Q: A phenylalanine on one helix marks this site on a bacterial RelE/ParE family toxin, alongside a strand and several arginines. The binder is a nanobody, numbered sequentially rather than by an antibody scheme.

Target: MNGIVRRRASARRDLVMNARYFAREAGFTVANRFLDAVETTLDQLARQPGLGTRYELESDVVGELRVFPVTRFRKHLIFYRSIDGGIELVRVLHGAREIHPLLAKEFGIDDTVPDADE

Starting binder: QVQLVESGGGLVQPGGSLRLSCAASGSISSILFMGWYRQAPGKQRELVAHITIDGSTKYADSVKGRFTISRDNAKNTVYLQMNSLKPEDTAVYYCNEDPLPGLRGSATWVDDDDSWGQGTQVTVSS

This is the structural model for those sequences.
Amino acid sequence: MNGIVRRRASARRDLVMNARYFAREAGFTVANRFLDAVETTLDQLARQPGLGTRYELESDVVGELRVFPVTRFRKHLIFYRSIDGGIELVRVLHGAREIHPLLAKEFGIDDTVPDADE
Amino acid sequence: QVQLVESGGGLVQPGGSLRLSCAASGSISSILFMGWYRQAPGKQRELVAHITIDGSTKYADSVKGRFTISRDNAKNTVYLQMNSLKPEDTAVYYCNEDPLPGLRGSATWVDDDDSWGQGTQVTVSS
């Protein structure tokens, strides 16, 4: 029985960029191991969407966002939401990055920017 | 991210051949994974063929032995050679840089429509 992984375009771009980073810095073998670990982790989350820890954004638009580390690459964090039958993969981000601003931008939350309604 | 444009589709009789092209706006030498996908009307998009930077290939069972994926870095192009075409191969074909093609896990992968280009139509008559 398969779970569903709905992938945002931004999450797919994250995976491309992460894989390129690993290929450049550590070689294609490490890039492949990272991607295998991501796929393994996503299979687990699609079956058990509640495994991740809730991640708080200050907006009622987002709903229940969760975070879970990539197995064996635990500095890389999977941000996802539960959906019927599985998960929505929102982002895959390195934990040293400015996580909150990136997630706010992903959901269109502007907390300090002047109103530029156009 | 490199812009990718599909071409080479058309109308062909059963048993015929077509070669699809996925042309990149920049060098594909740094692109680790490229794949061809197809979507028939009313069906989910499915992976057809996948090629890695080291030349490794994988194919959907339905096309093994009939389709060949290849890359030509000098031309910044990835090809799908489709032989022995069948009516069931009728679909819009897309190429994409996708590091997780979904061939090894049990999960069903669904992408936003915005993640894909226009594609190229392949029609195999009756």

What is the evidence?

A: Structures and binding effects are all computed, and none is tested experimentally. Each variant is compared with the template, the best design so far.

Q: In the binder's CDR3, Trp109 touches target Val5, Arg7, Glu39 and Leu42, while Val110 pairs its backbone with Val5 and Arg7. Is Trp109 to Tyr with Val110 to Ile harmful or helpful?

A: Helpful, by prediction, and this becomes the template. Tyr109 keeps only Val5 and Arg7, while Ile110 retains the pairing and reaches target Ile4. That added hydrophobic contact may help, but neither edit is isolated.

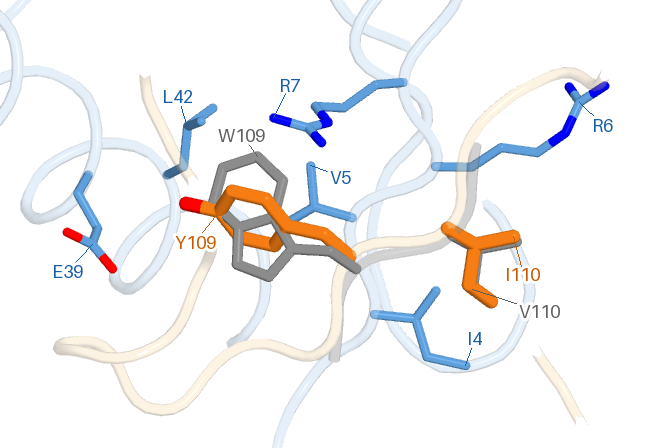
Trp109 to Tyr and Val110 to Ile near target Ile4, Val5 and Arg7, with old side chains gray, new ones orange and target residues blue. Throughout, dashed lines are the polar contacts of just the one model drawn; some don't hold up in repeat predictions, and the text doesn't count them.

Q: Leu100 lies against target Leu15, Leu35 and Val38. Tell me if Leu100 to Trp with Tyr109 to Asp compromises binding.

A: Yes, predicted binding is compromised. Trp100 reaches target Leu42 and Leu89, and Asp109 forms a salt bridge with Arg7, but the binder shifts and its Thr108 loses backbone bonds to the target. Tryptophan may be too bulky here.

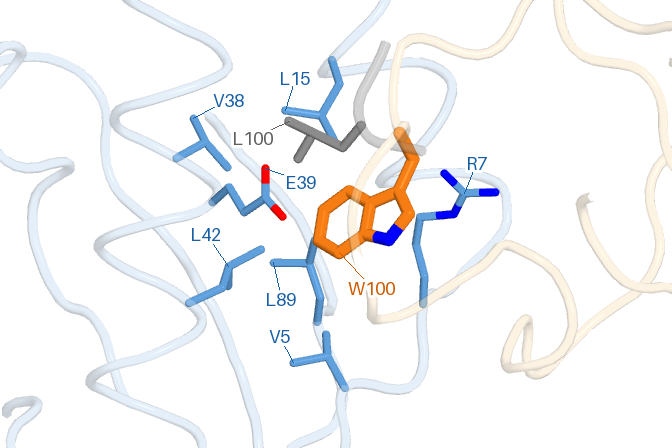
Leu100 to Trp near target Leu15, Val38 and Leu42.

Q: Glu97 touches target Val16, bonds through its backbone to Arg12 and forms a salt bridge with Arg20. How's binding affected by Glu97 to Phe?

A: Negatively, in the model. Phe97 rests against target Arg12 and Arg13, which probably cannot repay the lost charge pair and hydrogen bond.

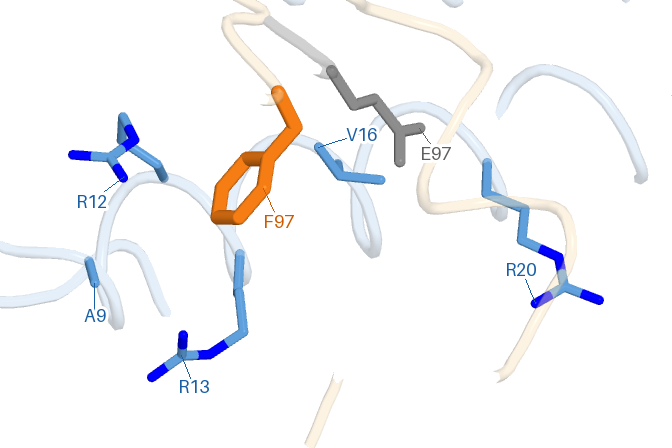
Glu97 to Phe near target Arg12, Arg13 and Arg20.

Q: Asp114 only grazes target Ala9. If Asp114 to His were the only difference from the template, would binding remain the same?

A: Yes, it is expected to stay about the same. His114 makes no lasting contact, so the position seems peripheral. The template stays.

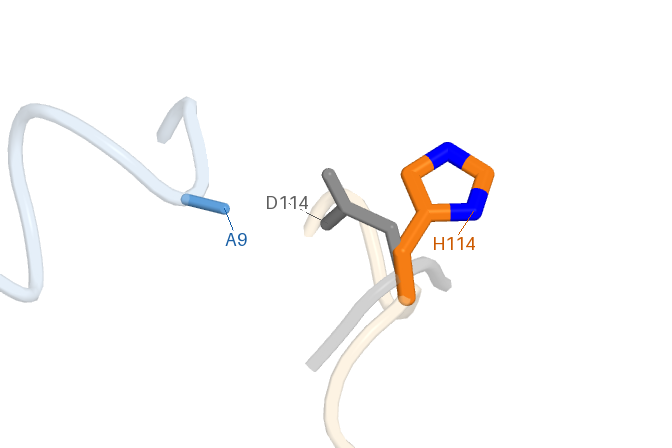
Asp114 to His near target Ala9.

Q: In CDR1, Phe33 sits against target Phe28 and Leu35. Is Phe33 to Tyr harmful or helpful?

A: Helpful, the model says, and the edit joins the template. The ring keeps both contacts and adds a hydrogen bond to target Asn32. The new hydroxyl likely explains the gain, even though binder Leu32 loses target Ala19 and Ala23.

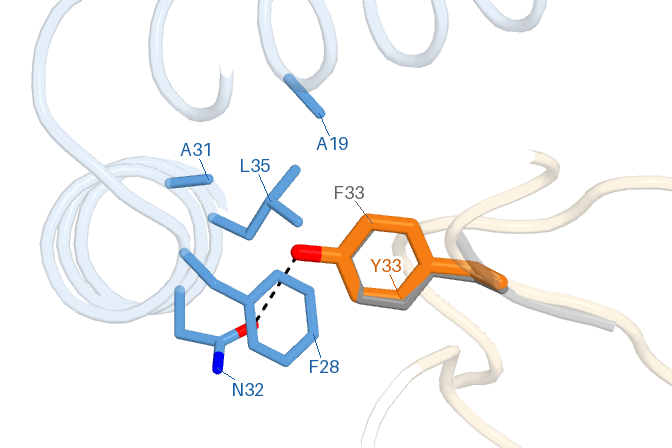
Phe33 to Tyr near target Phe28, Asn32 and Leu35.

Q: Tyr33 now holds those contacts, and Tyr109 touches target Val5 and Arg7. Tell me if Tyr33 to Thr with Tyr109 to Leu compromises binding.

A: Yes, severely, by prediction. Leu109 keeps both partners, but Thr33 has no steady contact, and binder Thr52 and Asp54 leave target Phe28. Losing the ring at 33 is the likelier cause, though the edits come together.

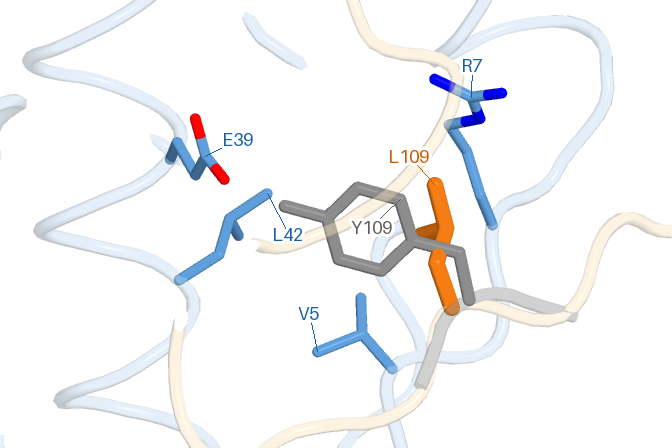
Tyr109 to Leu near target Val5 and Arg7.

Q: Asp54, in CDR2, touches target Phe28. How's binding affected by Asp54 to Glu?

A: It isn't, really, in the model, so Asp54 stays. Glutamate keeps the contact and the charge, and its extra length finds no new partner.

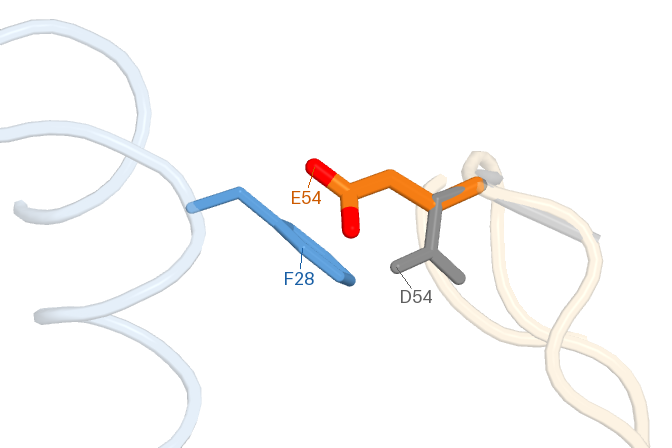
Asp54 to Glu beside target Phe28.

Q: The backbone of Gly105, in CDR3, hydrogen-bonds to target Glu39. With only Gly105 to Tyr, would binding remain the same?

A: No, it is predicted to decrease. The bond disappears and Tyr105 merely brushes Glu39. The loop may need glycine's flexibility.

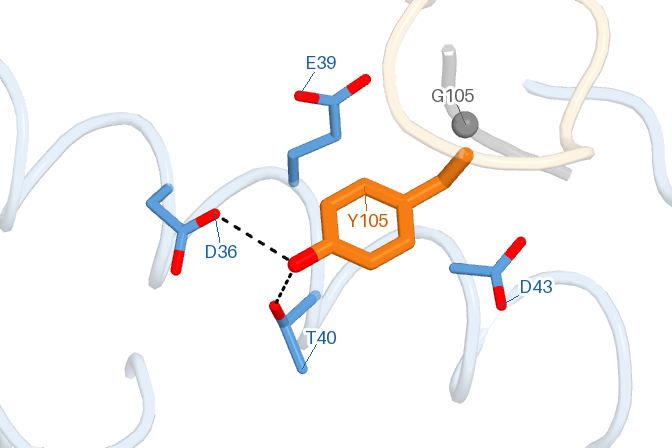
Gly105 to Tyr near target Glu39 and Asp43.

Q: Ile53, in CDR2, leans on target Phe28. Is Ile53 to Tyr harmful or helpful?

A: Neither; the prediction is roughly neutral, and Ile53 stays. Tyr53 still meets Phe28 while binder Thr52 loses it, so the larger ring may simply replace a neighbor's contact.

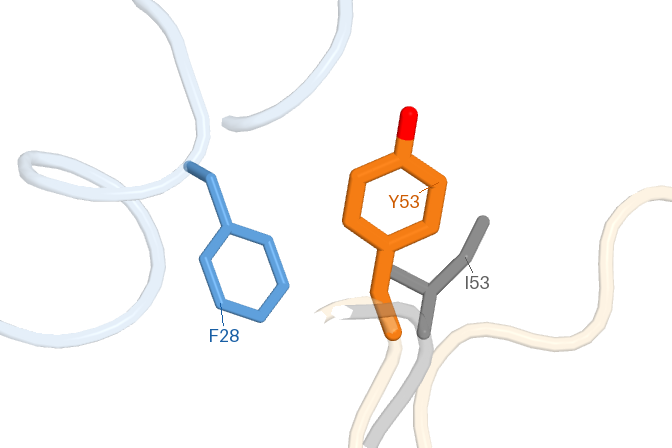
Ile53 to Tyr beside target Phe28.

Q: Asp111, in CDR3, forms salt bridges with target Arg7 and Arg12. Tell me if Asp111 to Ser compromises binding.

A: Yes, predicted binding falls sharply. Ser111 manages only a hydrogen bond to Arg7. Binder Asp98 also loses its bridge to Arg12, and binder Tyr33 and Thr52 slip off target Phe28. Negative charge between these arginines appears to steady the wider interface.

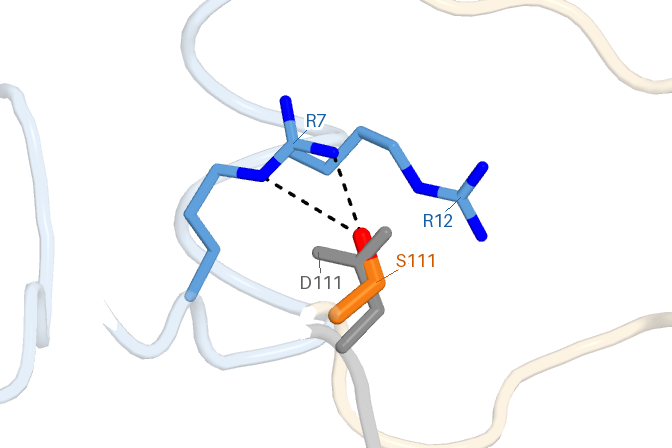
Asp111 to Ser near target Arg7 and Arg12.

Q: Next door, Asp112 lightly touches target Arg7, Arg8 and Ala9. How's binding affected by Asp112 to Leu?

A: Negatively, by prediction. Leu112 lies against target Arg6, Arg7, Arg8 and Glu88 and adds backbone pairing with Arg7. However, binder Asp98 loses its bridge to target Arg12, and Asp111 no longer rests against that arginine. Those losses may outweigh the added contact.

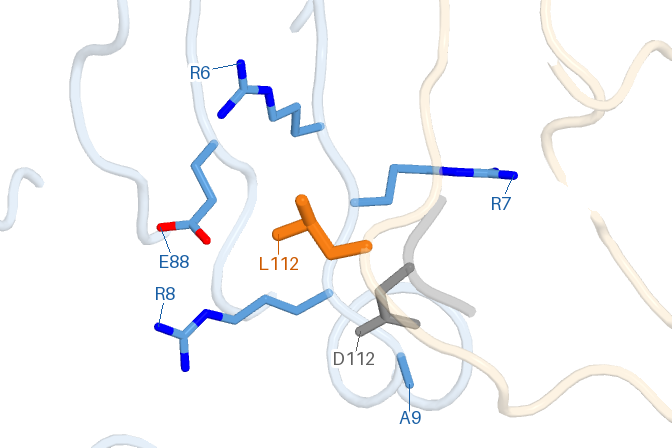
Asp112 to Leu near target Arg6, Arg7, Arg8 and Glu88.

Q: Gly105 bonds to target Glu39, and Tyr109 touches Val5 and Arg7. With Gly105 to Ser and Tyr109 to Arg, would binding remain the same?

A: No, it is expected to decrease. Ser105 trades the backbone bond for a hydrogen bond to target Asp43, which binder Ala107 loses. Arg109 bridges to target Glu39 but sits near the positive Arg7. Repulsion, the loss of glycine, or both could be responsible.

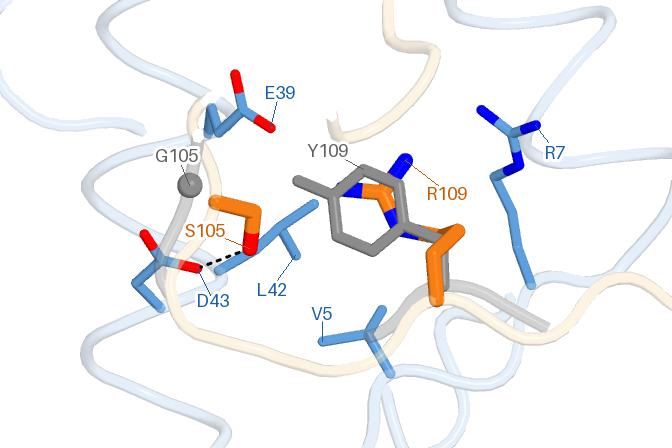
Tyr109 to Arg and Gly105 to Ser near target Arg7, Glu39 and Asp43.

Q: Thr108 pairs its backbone with target Gly3 and Val5. Is Thr108 to Asn harmful or helpful?

A: Harmful, in the model. The pairing survives, though binder Gly105 loses its bond to target Glu39. Threonine's branched side chain favors an extended backbone and may hold the loop in shape.

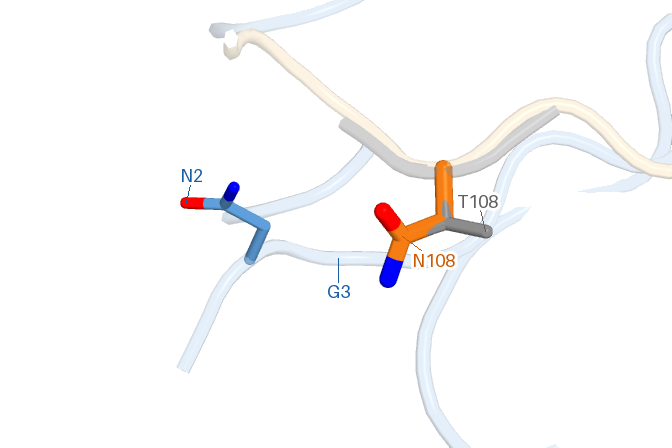
Thr108 to Asn near target Asn2 and Gly3.

Q: Tyr33 and Ile53 both meet target Phe28, and Tyr33 also engages Asn32 and Leu35. Tell me if Tyr33 to Arg with Ile53 to Glu compromises binding.

A: Yes, predicted binding is compromised. Both new residues hydrogen-bond to target Asn32, and Arg33 bridges to Asp36. Yet binder positions 33, 52 and 54 lose Phe28, which suggests that polar gains are a poor substitute for covering that ring.

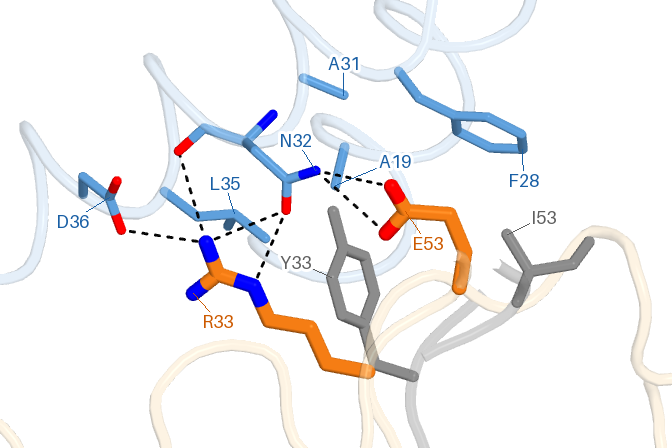
Tyr33 to Arg and Ile53 to Glu near target Phe28, Asn32 and Asp36.

Q: Gly105 has its backbone bond to target Glu39. How's binding affected by Gly105 to Arg?

A: Negatively, the model says. Arg105 keeps the bond and adds contact with Glu39, so the contacts don't explain the drop. As with tyrosine and serine, a side chain here may restrict the loop.

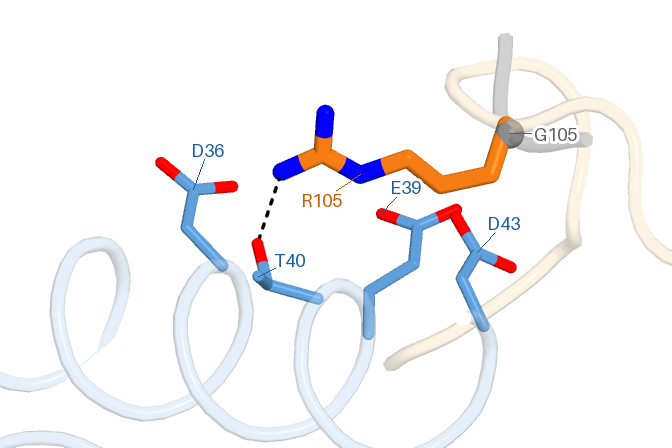
Gly105 to Arg near target Asp36, Glu39 and Asp43.

Q: Tyr109 touches target Val5 and Arg7, and Asp111 bridges to Arg7 and Arg12. With Tyr109 to Trp and Asp111 to Trp, would binding remain the same?

A: No, it is predicted to decrease. Trp109 regains target Leu42, but Trp111 only skims Arg7, and binder Asp98 loses its bridge to Arg12. The missing charge at 111 is the likely cause, as it is with serine.

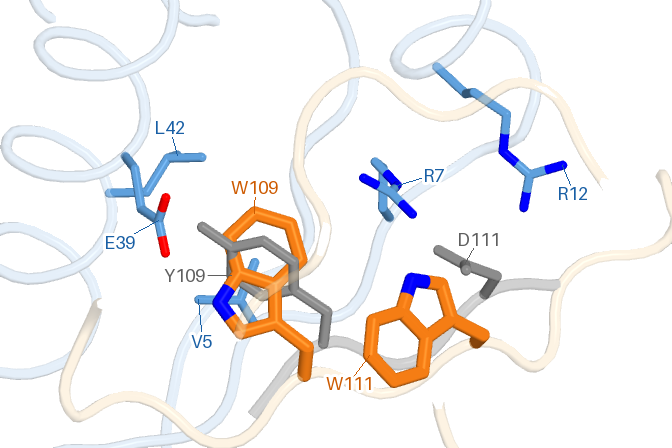
Tyr109 to Trp and Asp111 to Trp near target Arg7, Arg12 and Leu42.

Q: Pro99 nestles against target Leu15, Val16 and Leu35, and Ile110 touches Ile4. Is Pro99 to Gly with Ile110 to Tyr harmful or helpful?

A: Very harmful, by prediction. Tyr110 keeps its contacts and adds target Arg6, but Gly99 hardly reaches the hydrophobic patch, and binder Leu100 loses its backbone bond to target Arg7. Losing proline's ring and rigidity probably matters most, though neither edit is isolated.

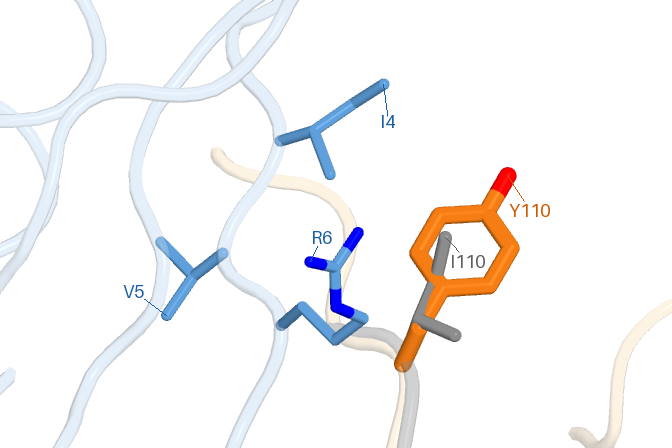
Ile110 to Tyr near target Ile4, Val5 and Arg6.

Q: Which design comes out best, and what does this target want?

A: The best carries Phe33 to Tyr, Trp109 to Tyr and Val110 to Ile. It is predicted to bind far better than the start, with a confidently modeled interface.

Final binder: QVQLVESGGGLVQPGGSLRLSCAASGSISSILYMGWYRQAPGKQRELVAHITIDGSTKYADSVKGRFTISRDNAKNTVYLQMNSLKPEDTAVYYCNEDPLPGLRGSATYIDDDDSWGQGTQVTVSS

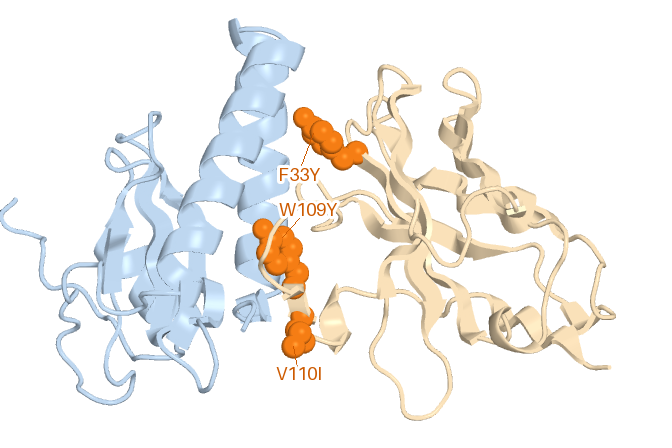
The whole final complex, with the target pale blue, the binder pale orange and the side chains that differ from the start as orange spheres.

The predictions favor acidic binder residues facing the target's arginines: Asp111 and Asp98 at Arg7 and Arg12, and Glu97 at Arg20. They favor compact hydrophobic side chains, Pro99 and Leu100, against target Leu15 and Leu35, and a tyrosine at 33 that covers target Phe28 while bonding to Asn32. Along the target's strand, they favor backbone pairing through binder Thr108 and Ile110, with Tyr109 between them.

Binder positions 53, 54 and 114 tolerate the edits tried. The predictions argue against removing the acids at 97, 111 or 112, or replacing Gly105 or Thr108. From paired edits, they also caution against losing the rings at 33 and 99, adding bulk at 100, or placing a charge at 109.